The target is a bacterial SCP2 domain-containing protein: MAEFLSSEWISALNEAAVSHSGLKEISLTTELTLGYRITDGPSWGLTVNKGKVSVYSGTDDAENVWFTTNRSTALKIANGTEDPLEAIIAGKLEIGGDPRVLVEQHDLFKGLGDVFASCRPD

The starting binder is a 117-residue nanobody: QVQLVESGGGLVQAGDSLRLSCAASGRTDLILISGWFRQAPGKERERVASIYLIKGYIDYADSVKGRFTISRDNAKRTLYLQMNTLKPEDTAVYYCAALSVDNAVYWGQGTQVTVSS

Backbone model:
């Protein structure tokens, strides 16, 4: 019931990520900082450090890869009505940093999709 | 730059098979992810299948799993979509697309597939 991009939503997402056993297993050898940069709303991101996932508010200069989009598109991705790869290719979601991460960490991104689905925003 | 050209579309009957080709030219060494997308009249474009070129991961839309197969021939720089057990709802313009290491996205012009009942 948390509002999308609220501090409550970020906190719920972090709790879901920490408790997700599949995500922990697929990230045991990963070090990655991933940003979600929202042009008309609060930005946020997550850090993966060898099986430990944490979600943060704001942006971080250490982000290896980031996605830039508006609030409307971000909401559709978060509630599962828009596919992120489709959004990138359609130009609705801009990728920055090193896009090789999408390939190298394919399973991680699928696991993150599960976490987002557990926290569907209003 | 990368150029993508689709071919192999046409009119077929339900239950038939069809193979689409996407020939790539230019800086194809930069491509990270390739895929097939389709757009039916009055609908938004949707992903059909994608392949992650270095690791070989493949993802399919639920509506085509078990019927469609994405593959590639590196020597010919060609991406394929084998479409088996075609249904009228598969009727669409099919597009090839690629995401490159410099974050650029490339599209082909599309090929029409029409499946009659």
């Amino acid at each position: 019931m948390a509002e999308f991009l609220s501090s409550e939503w970020i906190s719920a997402l972090n709790e879901a990520a920490v408790s997700h056993s599949g995500l922990k297993e697929i990230s045991l050898t990963t070090e990655l900082t991933l940003g979600y940069r929202i042009t008309d709303g609060p930005s946020w991101g997550l850090t993966v450090n060898k099986g430990k996932v944490s979600v943060y508010s704001g942006t971080d200069d250490a982000e290896n890869v980031w996605f830039t989009t508006n609030r409307s598109t971000a909401l559709k991705i978060a509630n599962g009505t828009e596919d992120p790869l489709e959004a990138i290719i359609a130009g609705k979601l801009e990728i920055g940093g090193d896009p090789r991460v999408l390939v190298e960490q394919h399973d991680l991104f699928k696991g993150l999709g599960d976490v987002f689905a557990s926290c569907r925003p209003d | 730059q990368v150029q993508l050209v689709e071919s192999g579309g046409g009119l077929v009957q339900a239950g038939d098979s069809l193979r689409l080709s996407c020939a790539a030219s230019g800086r194809t060494d930069l491509i990270l992810i390739s895929g097939w997308f389709r757009q039916a009249p009055g609908k938004e474009r949707e992903r059909v299948a994608s392949i992650y070129l270095i690791k070989g991961y493949i993802d399919y839309a639920d509506s085509v799993k078990g019927r469609f197969t994405i593959s590639r021939d590196n020597a010919k720089r060609t991406l394929y979509l084998q479409m088996n057990t075609l249904k009228p709802e598969d009727t669409a313009v099919y597009y090839c697309a690629a995401l490159s290491v410099d974050n650029a996205v490339y599209w082909g012009q599309g090929t029409q597939v029409t499946v009659s009942s």

The site is mostly helical. Target residues L85, I88, I89, P99, L102 and V103 form a hydrophobic surface, with D83, E86, R100, H106 and K110 adding polar and charged groups. The nanobody meets it with all three CDR loops and part of its framework. Numbering runs sequentially along each chain, without an antibody scheme.

All structures and outcomes here are computed, not measured, so real binding may differ. Each step edits the best design so far, and only improvements are kept.

## Step 1: S50R

Binder S50, in CDR2, only grazes target L85. With S50R, predicted binding weakens. The model cannot place the variant reliably, but arginine may be too long for this spot.

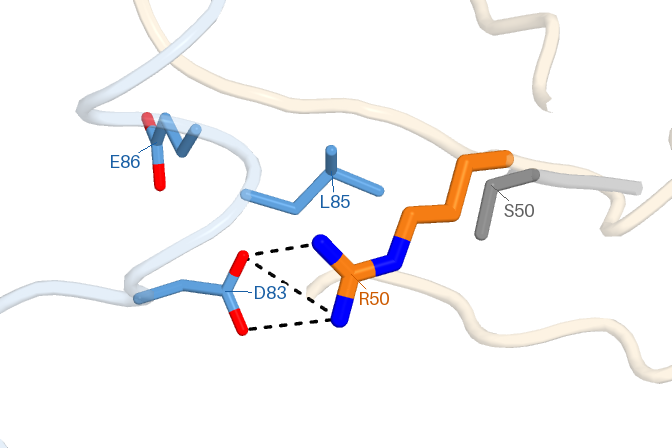
S50R near target D83, L85 and E86, with the old side chain gray, the new one orange and target residues blue. Dashes in these pictures mark polar contacts in a single prediction; a bond that most other predictions lack is treated as absent in the text.

## Step 2: D59N/L99Y

Binder D59, in CDR2, hydrogen-bonds to target H106 and forms a salt bridge with K110, while CDR3's L99 rests on target I88. Carrying D59N/L99Y, the binder is predicted to bind about as well as before, and the pair is not kept.

Y99 touches target I88 and P99, but N59 loses both polar links. Binder R47 and N103 also lose contacts, so gains and losses may cancel.

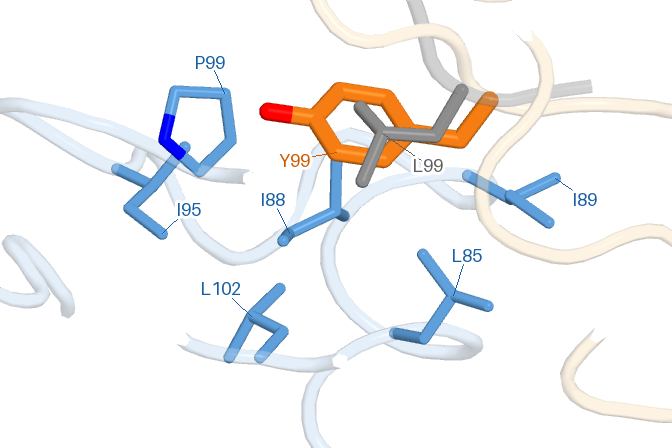
L99Y among target residues including I88, I95 and P99.

## Step 3: L32F

Binder L32, in CDR1, nestles against target P99, R100 and V103. L32F is predicted to make a much poorer binder than the best design so far. No dependable pose emerges, perhaps because the rigid ring cannot fit where leucine does.

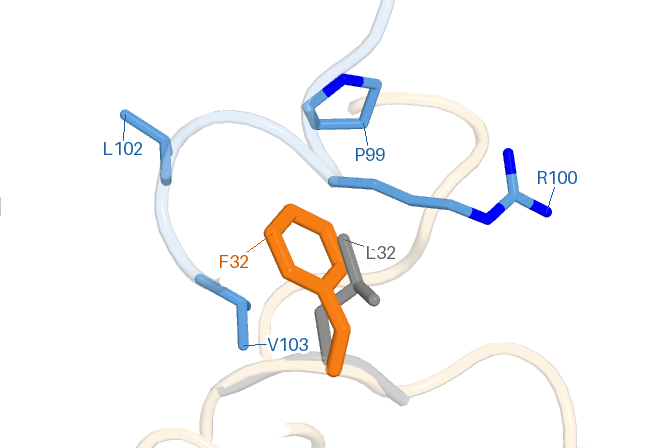
L32F laid onto the earlier design's pose, beside target P99, R100, L102 and V103.

## Step 4: L99G/V105F

In CDR3, L99 and V105 touch target I88 and I89, respectively. With L99G/V105F in place, binding drops sharply, according to the model. The new contacts are uncertain. Glycine removes a hydrophobic side chain and phenylalanine adds bulk, and either could hurt.

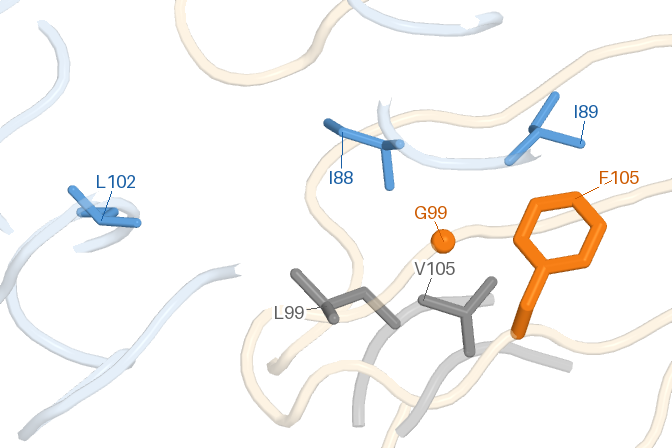
L99G/V105F beside target I88, I89 and L102.

## Step 5: Y52F/V105L

CDR2's Y52 lies against target V103 and H106, and binder V105 against target I89. Compared with the best design so far, Y52F/V105L is predicted to reduce affinity greatly. Both edits look conservative, and without a trustworthy pose the lost hydroxyl and the larger side chain both remain suspects.

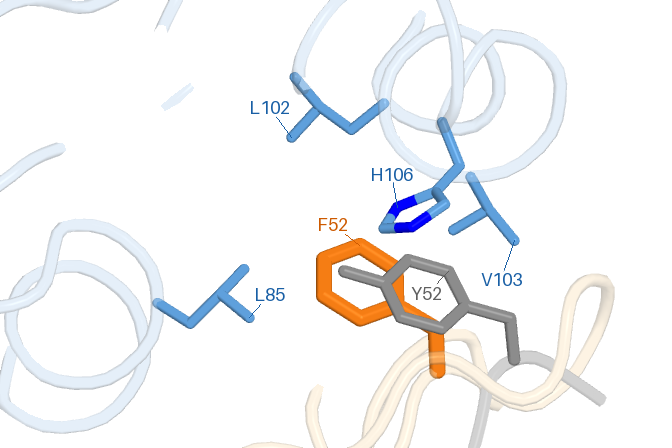
Y52F beside target L85, L102, V103 and H106.

## Step 6: I33V/Y52N

CDR1's I33 touches target L85, L102 and V103, and binder Y52 touches target V103 and H106. The I33V/Y52N variant is modelled as a weaker binder.

V33 keeps only target L85. N52 loses target H106 but still touches V103 and hydrogen-bonds to its backbone, while binder K55 settles against target E104. These gains probably cannot repay the lost hydrophobic contact.

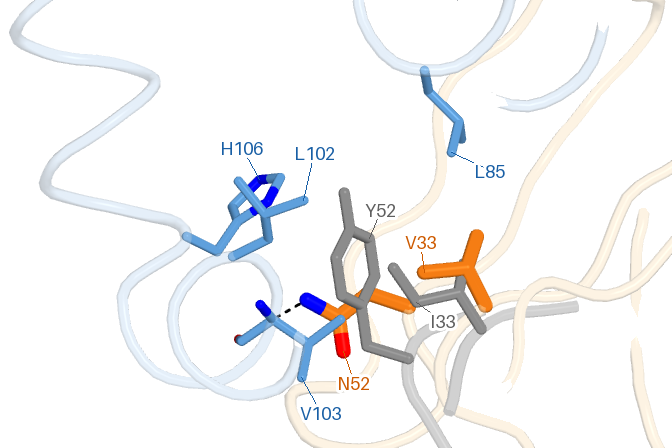
I33V/Y52N beside target L85, L102, V103 and H106.

## Step 7: V105F

Binder V105, which touches target I89, now changes alone. With V105F, predicted binding weakens greatly. The pose is unresolved, but the ring probably crowds the target helix. This edit could account for step 4 by itself, which leaves the effect of L99G unknown.

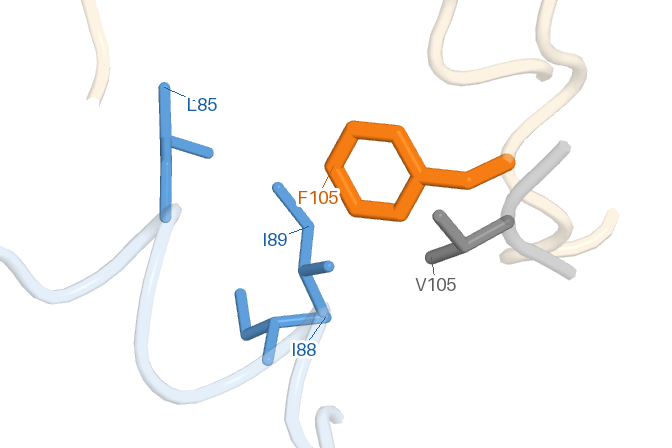
V105F beside target L85, I88 and I89.

## Step 8: L32R/K55L

Binder L32 sits against target P99, R100 and V103, while CDR2's K55 just brushes target V103 and E104. Carrying L32R/K55L, the binder is predicted to be severely impaired. Its placement is unclear, though a positive charge in a hydrophobic spot beside target R100 is a plausible cause.

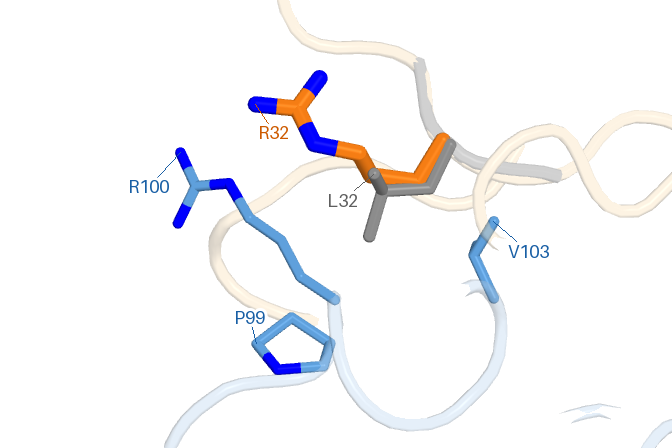
L32R laid onto the earlier design's pose, beside target P99, R100 and V103.

## Step 9: Y57K/V101N

CDR2's Y57 leans on target H106, and CDR3's V101 on target R100. Y57K/V101N is expected to give a poorer binder than the best design so far. The model offers no reliable contacts. Both edits bring in more polar side chains, and either might loosen the packing.

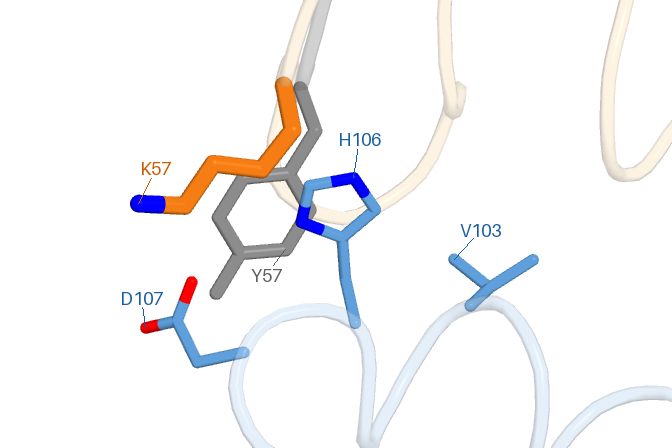
Y57K beside target V103, H106 and D107.

## Step 10: S50Q/N103M

Binder S50 skims target L85. CDR3's N103 touches target I95 and P99 and hydrogen-bonds to the backbone of I95 and G97. Under S50Q/N103M, modelled binding falls steeply. The pose is in doubt, but methionine cannot make asparagine's side-chain hydrogen bonds, and glutamine may crowd position 50.

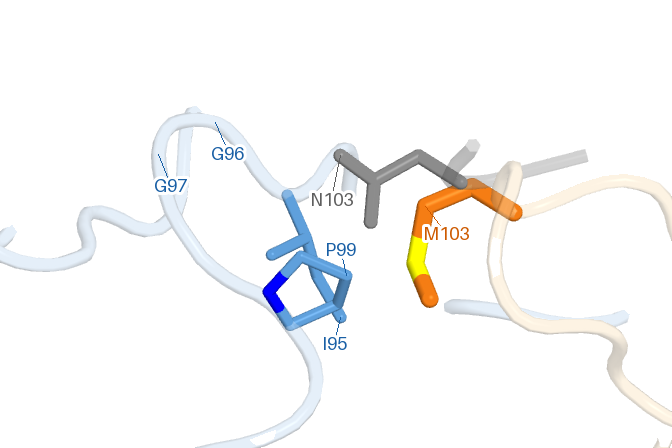
N103M beside target I95, G96, G97 and P99.

## Step 11: Y57R

Here the only change is at binder Y57, the neighbor of target H106. Y57R is predicted to cut affinity substantially. No clear arrangement emerges, though a long positive side chain may sit badly near target H106 and K110.

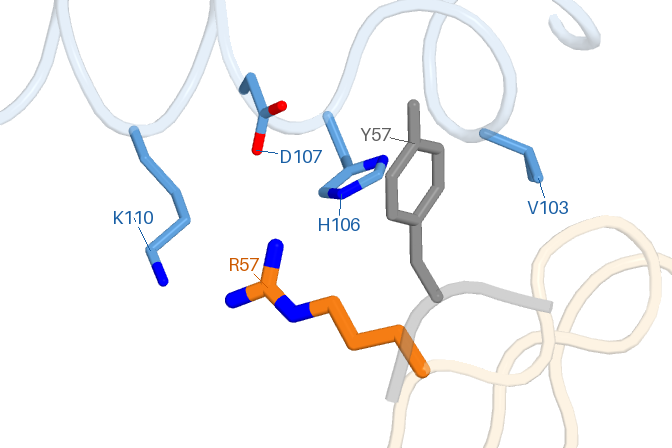
Y57R beside target V103, H106, D107 and K110.

## Step 12: Y52V/L99I

Binder Y52 contacts target V103 and H106, and binder L99 contacts target I88. The Y52V/L99I variant is computed to be a weaker binder. Its contacts cannot be read reliably. Both new side chains branch close to the backbone and may not reach the same partners.

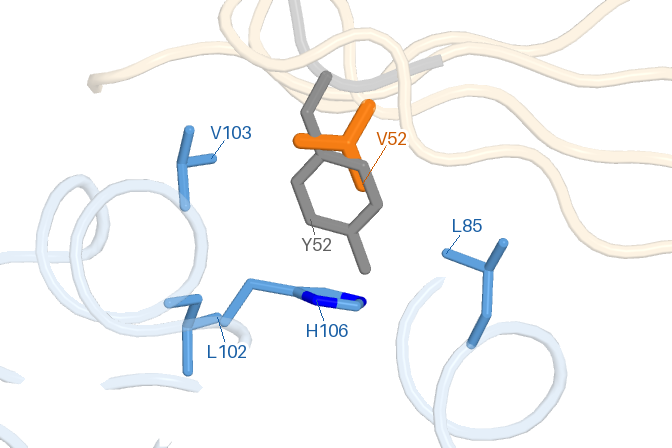
Y52V beside target L85, L102, V103 and H106.

## Step 13: Y57W/N103V

Binder Y57 touches target H106, while binder N103 hydrogen-bonds to the target backbone at I95 and G97. With Y57W/N103V, predicted binding weakens. The geometry is uncertain. Valine's side chain cannot hydrogen-bond, which may matter, as may tryptophan's bulk.

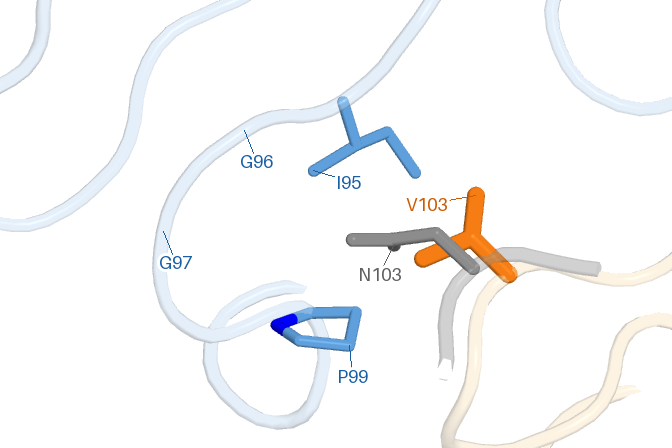
N103V beside target I95, G96, G97 and P99.

## Step 14: L32Y

Binder L32 is tucked against target P99, R100 and V103. Carrying L32Y, the nanobody is expected to bind far less well. As with phenylalanine, the model finds no convincing pose, suggesting too little room for a ring.

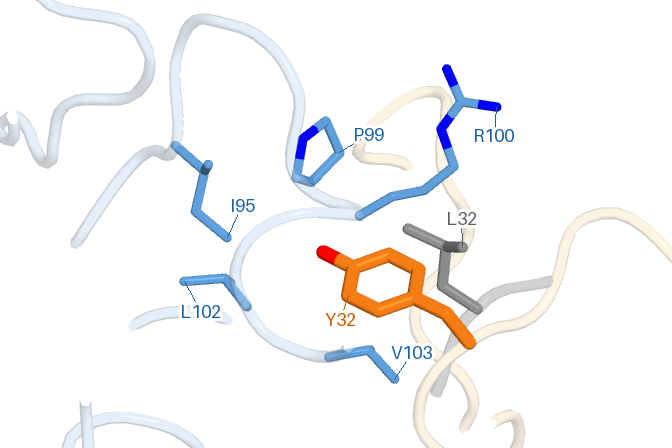
L32Y among target residues including P99, R100 and V103.

## Step 15: Y57G/L99I

Binder Y57 meets target H106, and binder L99 meets target I88. Y57G/L99I is predicted to make a much poorer binder. There are no dependable contacts to explain this, but glycine may loosen CDR2, and isoleucine may fit less well than leucine.

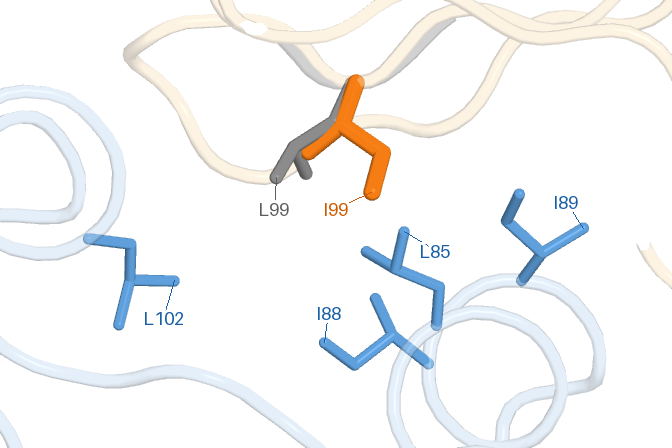
L99I beside target L85, I88, I89 and L102.

## Step 16: Y57N/V105S

Binder Y57 rests on target H106, and binder V105 on target I89. With Y57N/V105S in place, binding rises sharply, according to the model. This becomes the best design so far.

Both new residues keep those contacts, and S105 adds a hydrogen bond to the backbone of target I89. In the framework, F37 gains target L85 and R45 forms a salt bridge with target E86, which binder R47 releases. Binder E44 comes near the like-charged target E82.

The smaller polar side chains may let the nanobody seat itself better, though neither edit can be credited alone.

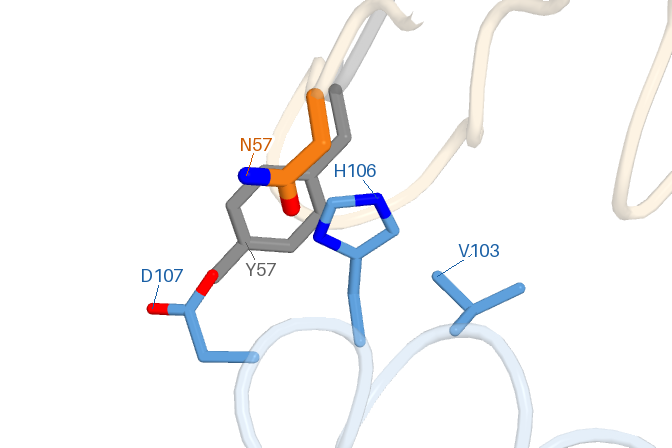
Y57N beside target V103, H106 and D107.

## Step 17: L32I

Binder L32 still touches target P99, R100 and V103. Compared with the best design so far, L32I is predicted to enhance affinity, and it is kept.

I32 has the same partners, and framework W107 gains contact with target E86. Isoleucine keeps leucine's size and hydrophobicity, unlike the rings and arginine, and its different branching may fit more snugly.

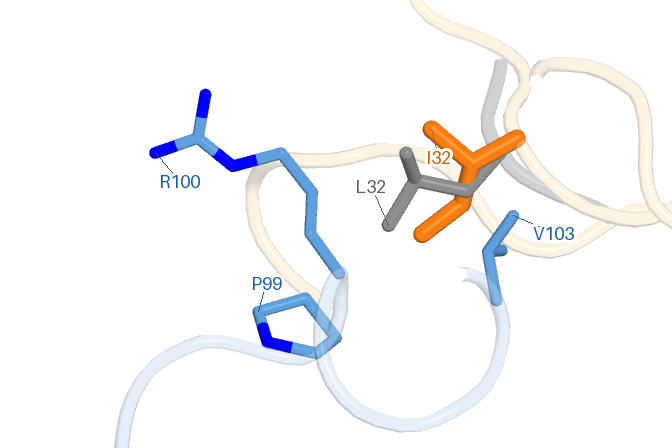
L32I beside target P99, R100 and V103.

## Step 18: S34M/I54G

CDR1's S34 has no consistent contact with the target, while CDR2's I54 lies against target V103. The S34M/I54G variant is modelled as a stronger binder, and both edits carry forward.

M34 likewise makes no lasting contact, and G54 only brushes target V103, so the contacts do not explain the gain. A change in loop shape or internal packing is possible.

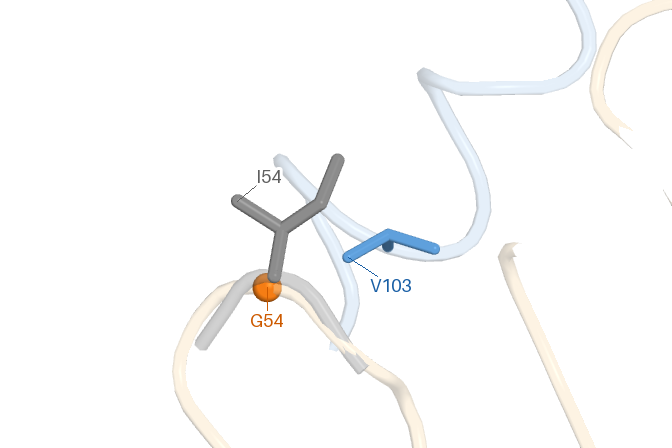
I54G beside target V103.

## Step 19: L99T

Binder L99 presses against target I88. With L99T, predicted binding weakens greatly, and the edit is dropped. The variant has no reliable pose. Threonine is probably too short and polar to cover a surface that leucine and tyrosine both reach.

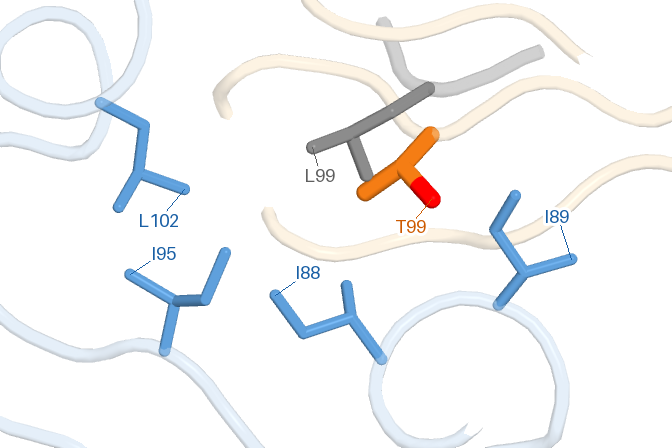
L99T beside target I88, I89, I95 and L102.

## What this target wants

The best design overall carries L32I/S34M/I54G/Y57N/V105S. Its interface is modelled with confidence, and it is predicted to bind far better than the start.

Its sequence is: QVQLVESGGGLVQAGDSLRLSCAASGRTDLIIIMGWFRQAPGKERERVASIYLGKGNIDYADSVKGRFTISRDNAKRTLYLQMNTLKPEDTAVYYCAALSVDNASYWGQGTQVTVSS

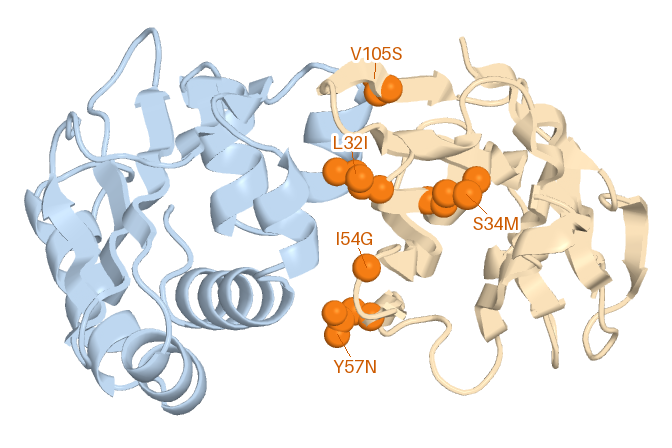
The whole final complex, with the target pale blue, the binder pale orange and side chains that differ from the start as orange spheres.

The predictions favor closely fitted hydrophobic side chains at the center. Binder I32 and I33 together cover target L85, P99, L102 and V103, with Y52 alongside on target V103 and H106. Binder position 99 appears to need a sizeable hydrophobic side chain against target I88, while framework F37 and W107 cover target I89.

Around that center, they favor polar partners. Binder R45, R47 and D59 form salt bridges with target E86, D83 and K110, respectively. Small, neutral N57 and S105 are favored as a pair, meeting target H106 and I89. M34 and G54 are also favored together, for reasons that remain unclear.

The predictions argue against aromatic rings at binder position 32, phenylalanine at 105, arginine at 50 or 57, and threonine at 99. Replacing I33, Y52 or N103 also fares poorly, though always alongside another edit, so keeping them is the cautious choice.